User: I have a nanobody designed against small ribosomal subunit protein bS16. How does it sit on the target?

Target sequence: MLKLRLTRLGDKKRPSYRIVAMEALSKRDGGAIAYLGNYFPLEDSKVVLKEEEILNYLKNGAQPTRTVKSILVKAGLWAKFEESKKK

Starting design: EVQLQASGGGLVQAGGSLRLSCAASRSLDSFMAMGWYRQAPGKQRELVASIISGEPPYYPDSVKGRFAISRDNAENTVYLQMNSLKPEDTAVYYCNTMDFDFRQFWGQGTQVTVSS

Predicted complex (target, then binder):
Amino acid sequence: MLKLRLTRLGDKKRPSYRIVAMEALSKRDGGAIAYLGNYFPLEDSKVVLKEEEILNYLKNGAQPTRTVKSILVKAGLWAKFEESKKK
Amino acid sequence: EVQLQASGGGLVQAGGSLRLSCAASRSLDSFMAMGWYRQAPGKQRELVASIISGEPPYYPDSVKGRFAISRDNAENTVYLQMNSLKPEDTAVYYCNTMDFDFRQFWGQGTQVTVSS
Repeated sequence: MLKLRLTRLGDKKRPSYRIVAMEALSKRDGGAIAYLGNYFPLEDSKVVLKEEEILNYLKNGAQPTRTVKSILVKAGLWAKFEESKKK
Repeated sequence: EVQLQASGGGLVQAGGSLRLSCAASRSLDSFMAMGWYRQAPGKQRELVASIISGEPPYYPDSVKGRFAISRDNAENTVYLQMNSLKPEDTAVYYCNTMDFDFRQFWGQGTQVTVSS
């Protein structure tokens, strides 16, 4: 099962994260299949998303963590995914 | 509405320890992120520990190995264990949470003073 999750980037003073697709059973530091964006919690929760790729992973059954889902909802991308499911 | 009550500050000698507590008015599972910040006189507020739901705790290098953030879901309380305290750790410490709608909540500060 693929997950959409955060992985932490090294930052001495401020945390930053990548949004990645990876296998649920993979070790935390390896096994990322794709880079899907960035999340910067201390920069006013700035997010960068590869929207079409994310939508494609969601349509194929990838499961976001609760945190990633919250990011997708805020960006409006979760609403797009939910609309696509009604067809 | 979320209320946060921080406590546990005080005066301690260098090398000593303190544990700060932050009691929340609702379940900790309702927060996407929880953290501790500090602000010394004349300095900007800085993050010293955080938890984002589903991720390991984050610490900046200045406190890594000395500070530990933890939570007690039954008591709706977030803790900051501070060990090997140094005079440069002297500051007002604040707890902060963010819910899954990206709304932030701040507690009142608690003073930590580390004497040499």

Advisor: All the structures and binding changes here are predictions, not measurements. Numbering runs sequentially along each chain, without an antibody scheme.

The binder's CDR2 lies along a basic strand and loop. Its I52 touches target Y17, P41 and T67, E55 pairs with target R5, and Y58 rests against target R8, R14 and P15. From CDR3, F100 and F102 meet the target helix running through R66, S70 and K74. CDR1 also reaches that helix, while framework L47 touches target P15 and L42.

User: Does the mutation S53D in CDR2 leave binding unchanged?

Advisor: No, predicted binding goes up. Like serine, the aspartate keeps a hydrogen bond with target T67 that involves the backbone, and it adds a salt bridge to target R66. Placing a negative charge beside that arginine probably explains the gain. This variant becomes the best design so far.

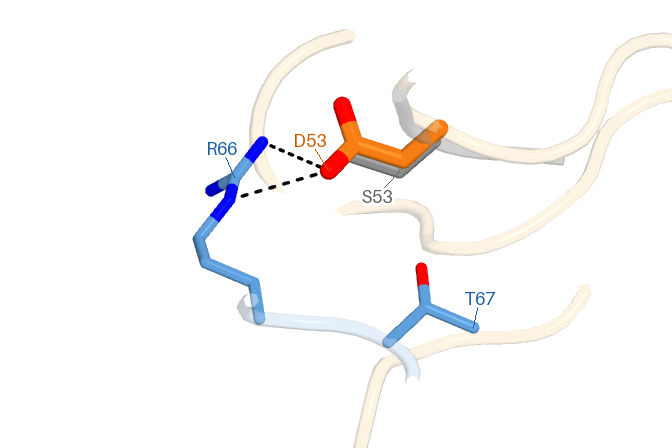
S53D beside target R66 and T67, with the old side chain gray, the new one orange and target residues blue. In every panel, a dashed line is a polar contact in that particular model; only those that persist from model to model count as bonds in the text.

User: Consider D53N. Does it raise, lower, or preserve binding?

Advisor: It lowers predicted binding sharply. Asparagine has nearly the shape of aspartate but no charge. The salt bridge to target R66 disappears, as does the hydrogen bond to T67, which it now only grazes. Losing both likely outweighs a new contact between binder E55 and target Y17. D53 stays.

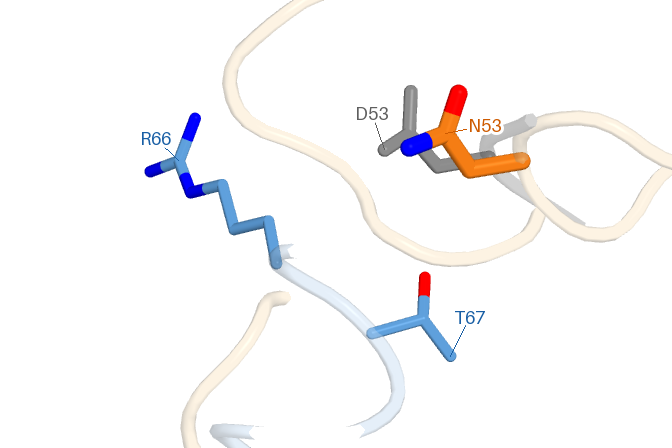
D53N beside target R66 and T67.

User: Should I expect I52L to leave binding intact, or change it?

Advisor: Expect a change for the better. This CDR2 residue keeps its contacts with target Y17 and T67 and trades P41 for Y39, while binder E55 also reaches Y17. Leucine branches farther from the backbone than isoleucine, which may fit better between the target's tyrosines. L52 joins D53 in the best design so far.

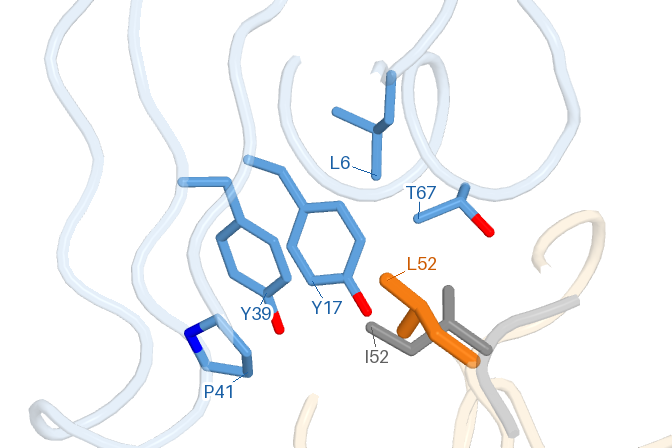
I52L among target L6, Y17, Y39, P41 and T67.

User: Does F100L in CDR3 leave binding unchanged?

Advisor: No, predicted binding falls steeply. F100 lies against target R66 and makes a backbone hydrogen bond to S70. With leucine, the binder has no reliable placement. A flat ring can cover an arginine side chain in a way leucine cannot, which may be what is missing.

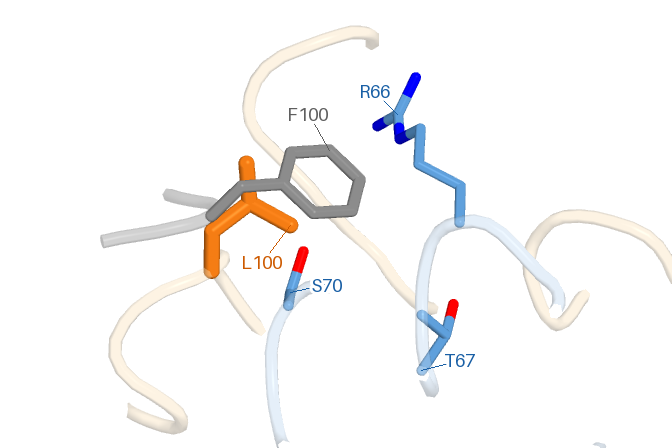
F100L near target R66, T67 and S70.

User: Consider F100Y, then. Does it raise, lower, or preserve binding?

Advisor: It roughly preserves predicted binding. Tyrosine still lies against target R66 and touches S70, although the hydrogen bond to S70 is lost, along with the salt bridge from binder D53 to R66. Keeping the ring seems sufficient, and the hydroxyl brings no net benefit, so F100 stays.

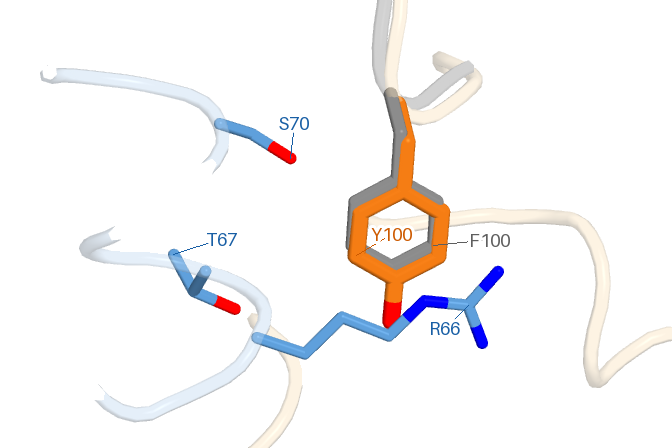
F100Y near target R66, T67 and S70.

User: Should I expect P56L in CDR2 to leave binding intact, or change it?

Advisor: Expect it to stay about the same. Proline touches target R28, whereas leucine gives that up and makes a backbone hydrogen bond to R8. The position appears to tolerate the swap, but with nothing gained, P56 is kept.

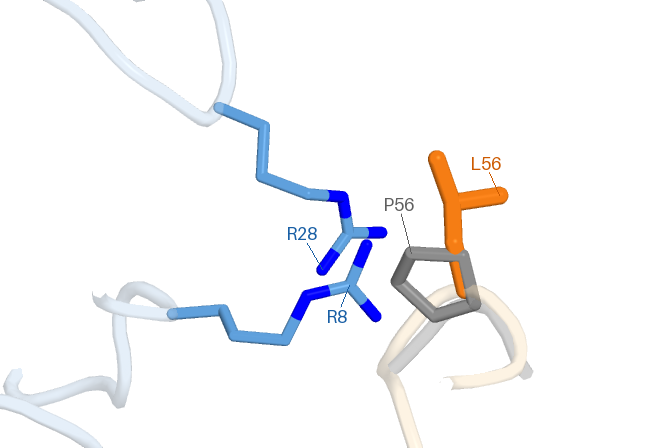
P56L near target R8 and R28.

User: Does Y59R leave binding unchanged?

Advisor: Yes, it is essentially unchanged in the prediction. Neither tyrosine nor arginine at this CDR2 position makes a lasting contact with the target, which probably explains why even an added positive charge matters little. The mutation is not carried forward.

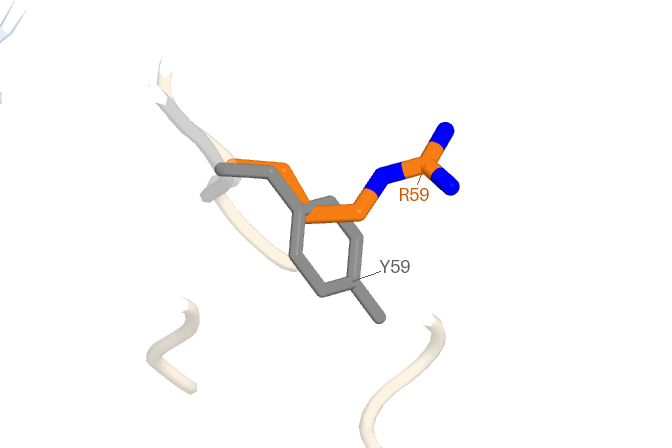
Y59R, with no target residue close enough to be drawn.

User: Consider F100M. Does it raise, lower, or preserve binding?

Advisor: It greatly lowers predicted binding. The ring that lay against target R66 is gone, and no dependable binding arrangement emerges. Methionine is hydrophobic and flexible, yet it fares like leucine while tyrosine is tolerated. That suggests the position needs an aromatic face.

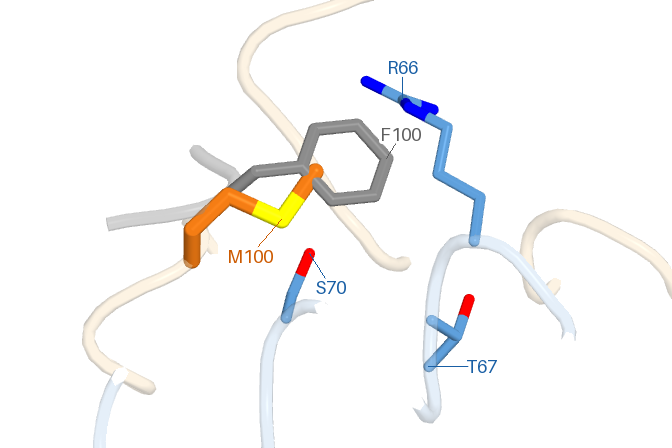
F100M near target R66, T67 and S70.

User: Should I expect Y58D to leave binding intact, or change it?

Advisor: Expect a large change for the worse. Binder Y58 nestles against target R8, K13, R14 and P15, and hydrogen-bonds to the backbone of D11, K13 and R14. With aspartate, the binder's position becomes uncertain. A negative charge might seem to suit this basic loop, but such a short side chain probably cannot fill the space or reach the same backbone atoms.

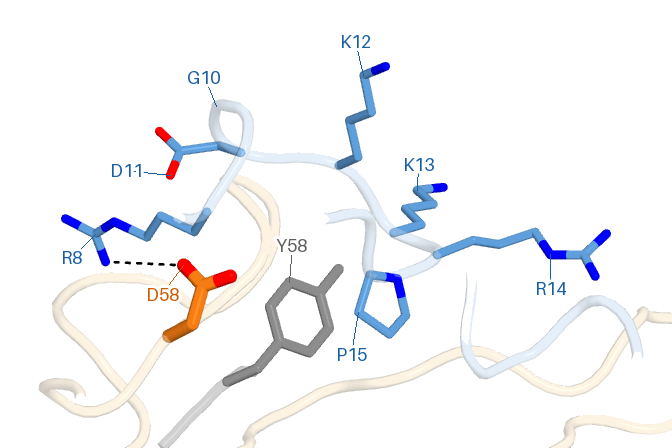
Y58D beside target R8 and the loop from G10 to P15.

User: Does P57F, next door, leave binding unchanged?

Advisor: No, predicted binding drops a long way. Proline only brushes target R8 in the best design so far. Phenylalanine makes a backbone hydrogen bond to R8 and reaches P15, Y17, P41 and L42, but the binder shifts. Although its D53 gains a hydrogen bond to T67, it loses the R66 salt bridge, L47 leaves P15, and L52 leaves T67. The added bulk seems to win local contacts at the expense of the overall fit.

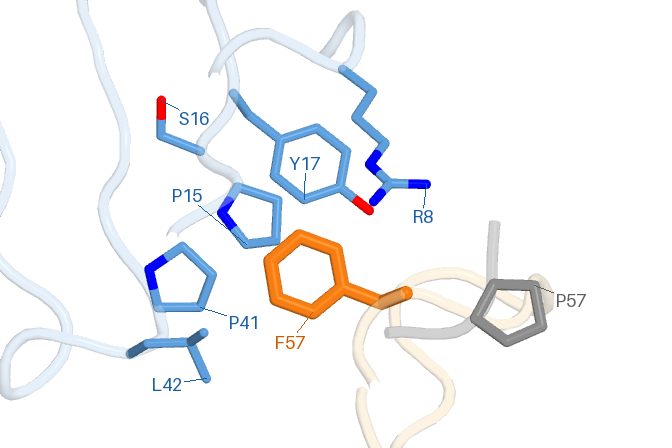
P57F near target R8, P15, Y17, P41 and L42, with the old binder superimposed on the new pose.

User: Consider P57D. Does it raise, lower, or preserve binding?

Advisor: It lowers predicted binding severely, leaving no trustworthy placement even with target R8 nearby as a possible charge partner. Proline's slight contact does not explain so large a loss. Its rigid backbone may instead hold CDR2 in shape.

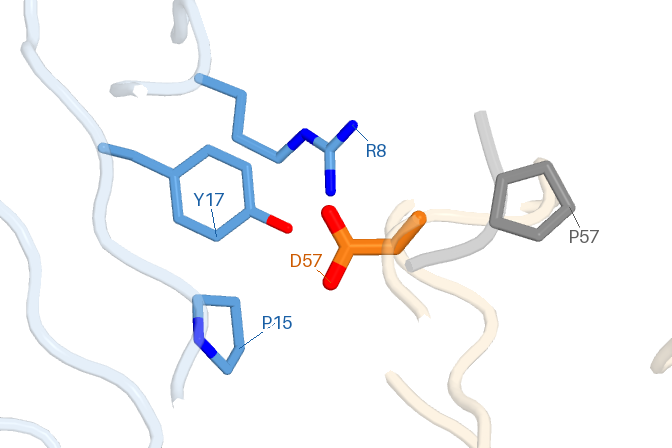
P57D near target R8, P15 and Y17, with the variant superimposed on the earlier pose.

User: Should I expect M32W together with F100L to leave binding intact, or change it?

Advisor: Expect it to become much worse. M32 in CDR1 normally touches target T67, and F100 covers R66, but this variant has no well-defined position on the target. F100L does that alone, so we learn only that tryptophan at 32 does not rescue it.

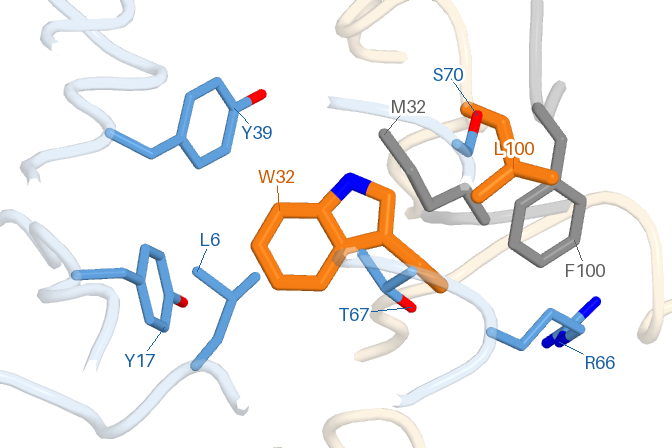
M32W and F100L near target Y17, Y39, R66, T67 and S70.

User: Does F102L in CDR3 leave binding unchanged?

Advisor: No, predicted binding is far weaker. F102 sits among target Y39, S45, S70, I71 and K74, spanning the helix and the neighbouring strand and loop. With leucine, the model cannot place the binder securely. The smaller side chain probably fails to fill that broad site.

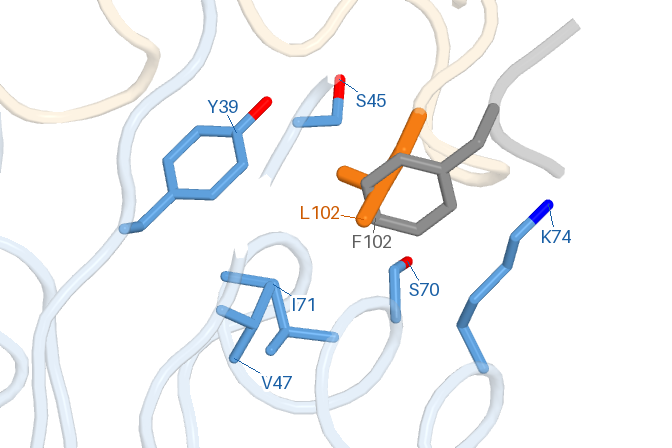
F102L among target Y39, S45, V47, S70, I71 and K74.

User: Consider P57L with F100Y. Does the pair raise, lower, or preserve binding?

Advisor: It lowers predicted binding substantially. Binder Y100 touches target R66, T67 and S70 and keeps the backbone hydrogen bond. L57 bonds to R8 and reaches P15, Y17, P41 and L42, as phenylalanine did, and the binder shifts again. Its D53 gains contact with T67 and Y58 with L42, but L47 leaves P15 and L42, and L52 leaves T67. Since F100Y alone is about neutral, P57L is the likelier cause.

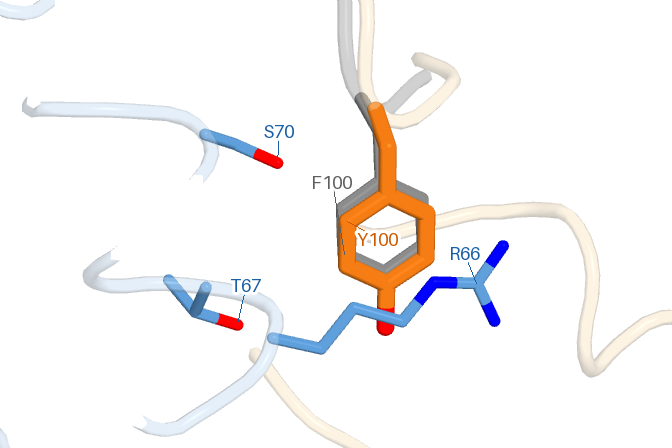
The F100Y mutation of this pair, near target R66, T67 and S70.

User: Should I expect Y58I with F100Y to leave binding intact, or change it?

Advisor: Expect a steep decline, with neither new residue reliably placed. Because F100Y is tolerated alone, suspicion falls on Y58I. Isoleucine is hydrophobic, but it lacks both the ring that rests on the target's K13 to P15 stretch and the hydroxyl that can bond to its backbone.

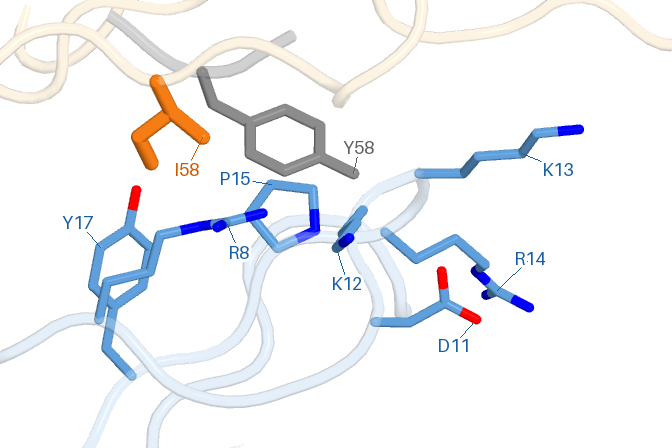
The Y58I mutation of this pair, near target R8, D11 to P15, and Y17.

User: Does Y58E leave binding unchanged?

Advisor: No, predicted binding goes down heavily, and the binder again finds no convincing position. Glutamate reaches farther than aspartate but still does not replace tyrosine's contacts with the target loop. Taken together, the substitutions at 58 suggest that neither charge nor hydrophobicity alone is enough.

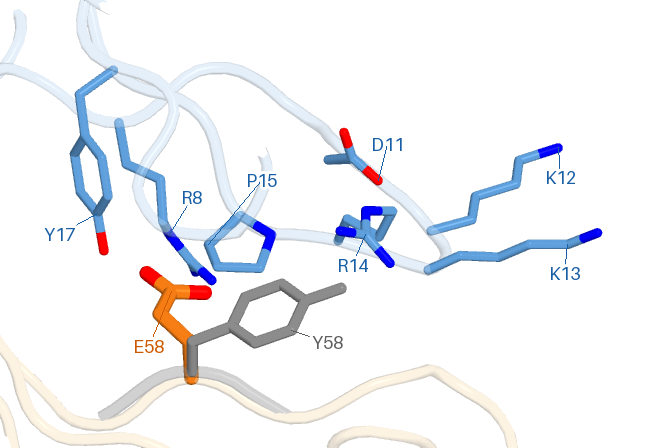
Y58E near target R8, D11 to P15, and Y17, with the variant superimposed on the earlier pose.

User: Consider D53S with E55Q. Does the pair raise, lower, or preserve binding?

Advisor: It lowers predicted binding by a wide margin. In the best design so far, D53 pairs with target R66 and bonds to T67, while E55 pairs with R28 and touches L6 and Y17. With both charges gone, the binder docks differently: S53 bonds to the backbone of target S45 and V47, and Q55 to that of V47. The charges may help orient CDR2, but their separate effects cannot be told apart here.

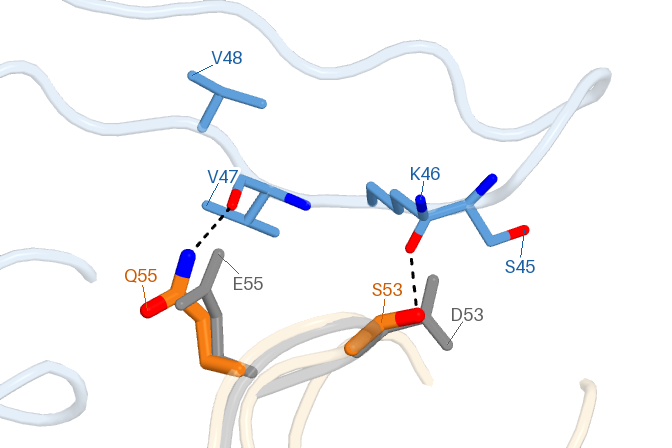
E55Q and D53S near target S45, K46, V47 and V48, with the old binder superimposed on the new pose.

User: Should I expect A33M with E55M to leave binding intact, or change it?

Advisor: Expect an improvement. In CDR1, A33 has no lasting target contact, whereas M33 reaches target P41. M55 gives up the R28 salt bridge but keeps L6 and Y17 and adds T7 and R8. Binder D53 also gains a hydrogen bond to T67, and P56 a backbone one to R8. Broader nonpolar contact plausibly outweighs the lost charge pair, though neither mutation can take the credit alone. Both are kept.

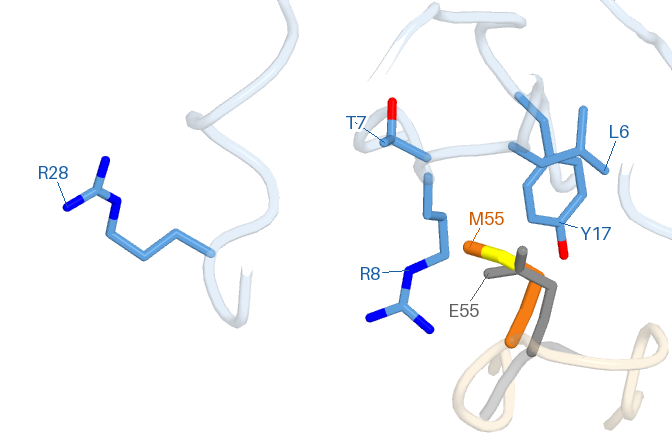
The E55M mutation of this pair, near target L6, T7, R8, Y17 and R28.

User: Which design comes out best overall?

Advisor: The one carrying A33M, I52L, S53D and E55M. It is predicted to bind far better than the starting design, with a confidently modelled interface.

Final design: EVQLQASGGGLVQAGGSLRLSCAASRSLDSFMMMGWYRQAPGKQRELVASILDGMPPYYPDSVKGRFAISRDNAENTVYLQMNSLKPEDTAVYYCNTMDFDFRQFWGQGTQVTVSS

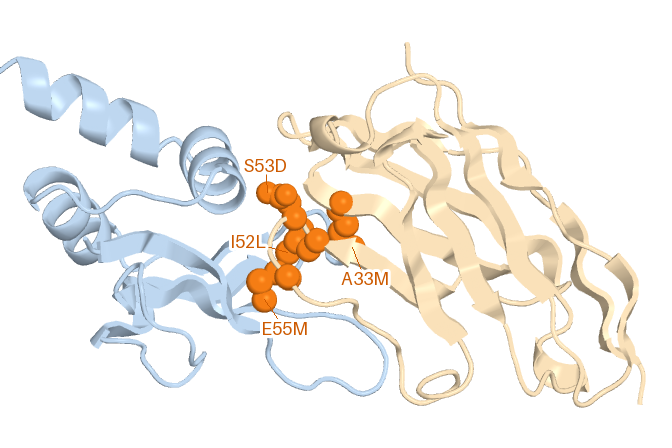
The final complex, with the target pale blue, the binder pale orange and side chains that differ from the start as orange spheres.

User: What does this target want from a binder?

Advisor: The predictions favor aromatic anchors: tyrosine at binder position 58 against the target's D11 to P15 loop, phenylalanine or tyrosine at 100 against R66, and phenylalanine at 102 between Y39 and the helix. They also favor aspartate at 53 beside target R66 and T67, leucine at 52 against Y17 and Y39, and methionines at 33 and 55, as a pair, reaching P41 and the L6 to R8 strand. Proline is preferred at 57, while 56 and 59 tolerate the changes tried.

They argue against replacing the anchor rings with aliphatic side chains, removing the charge at 53, or adding bulk at 57. Although the target is rich in basic residues, acidic side chains at 57 and 58 fare poorly, so a negative charge appears useful only where it meets a partner without disturbing the fit.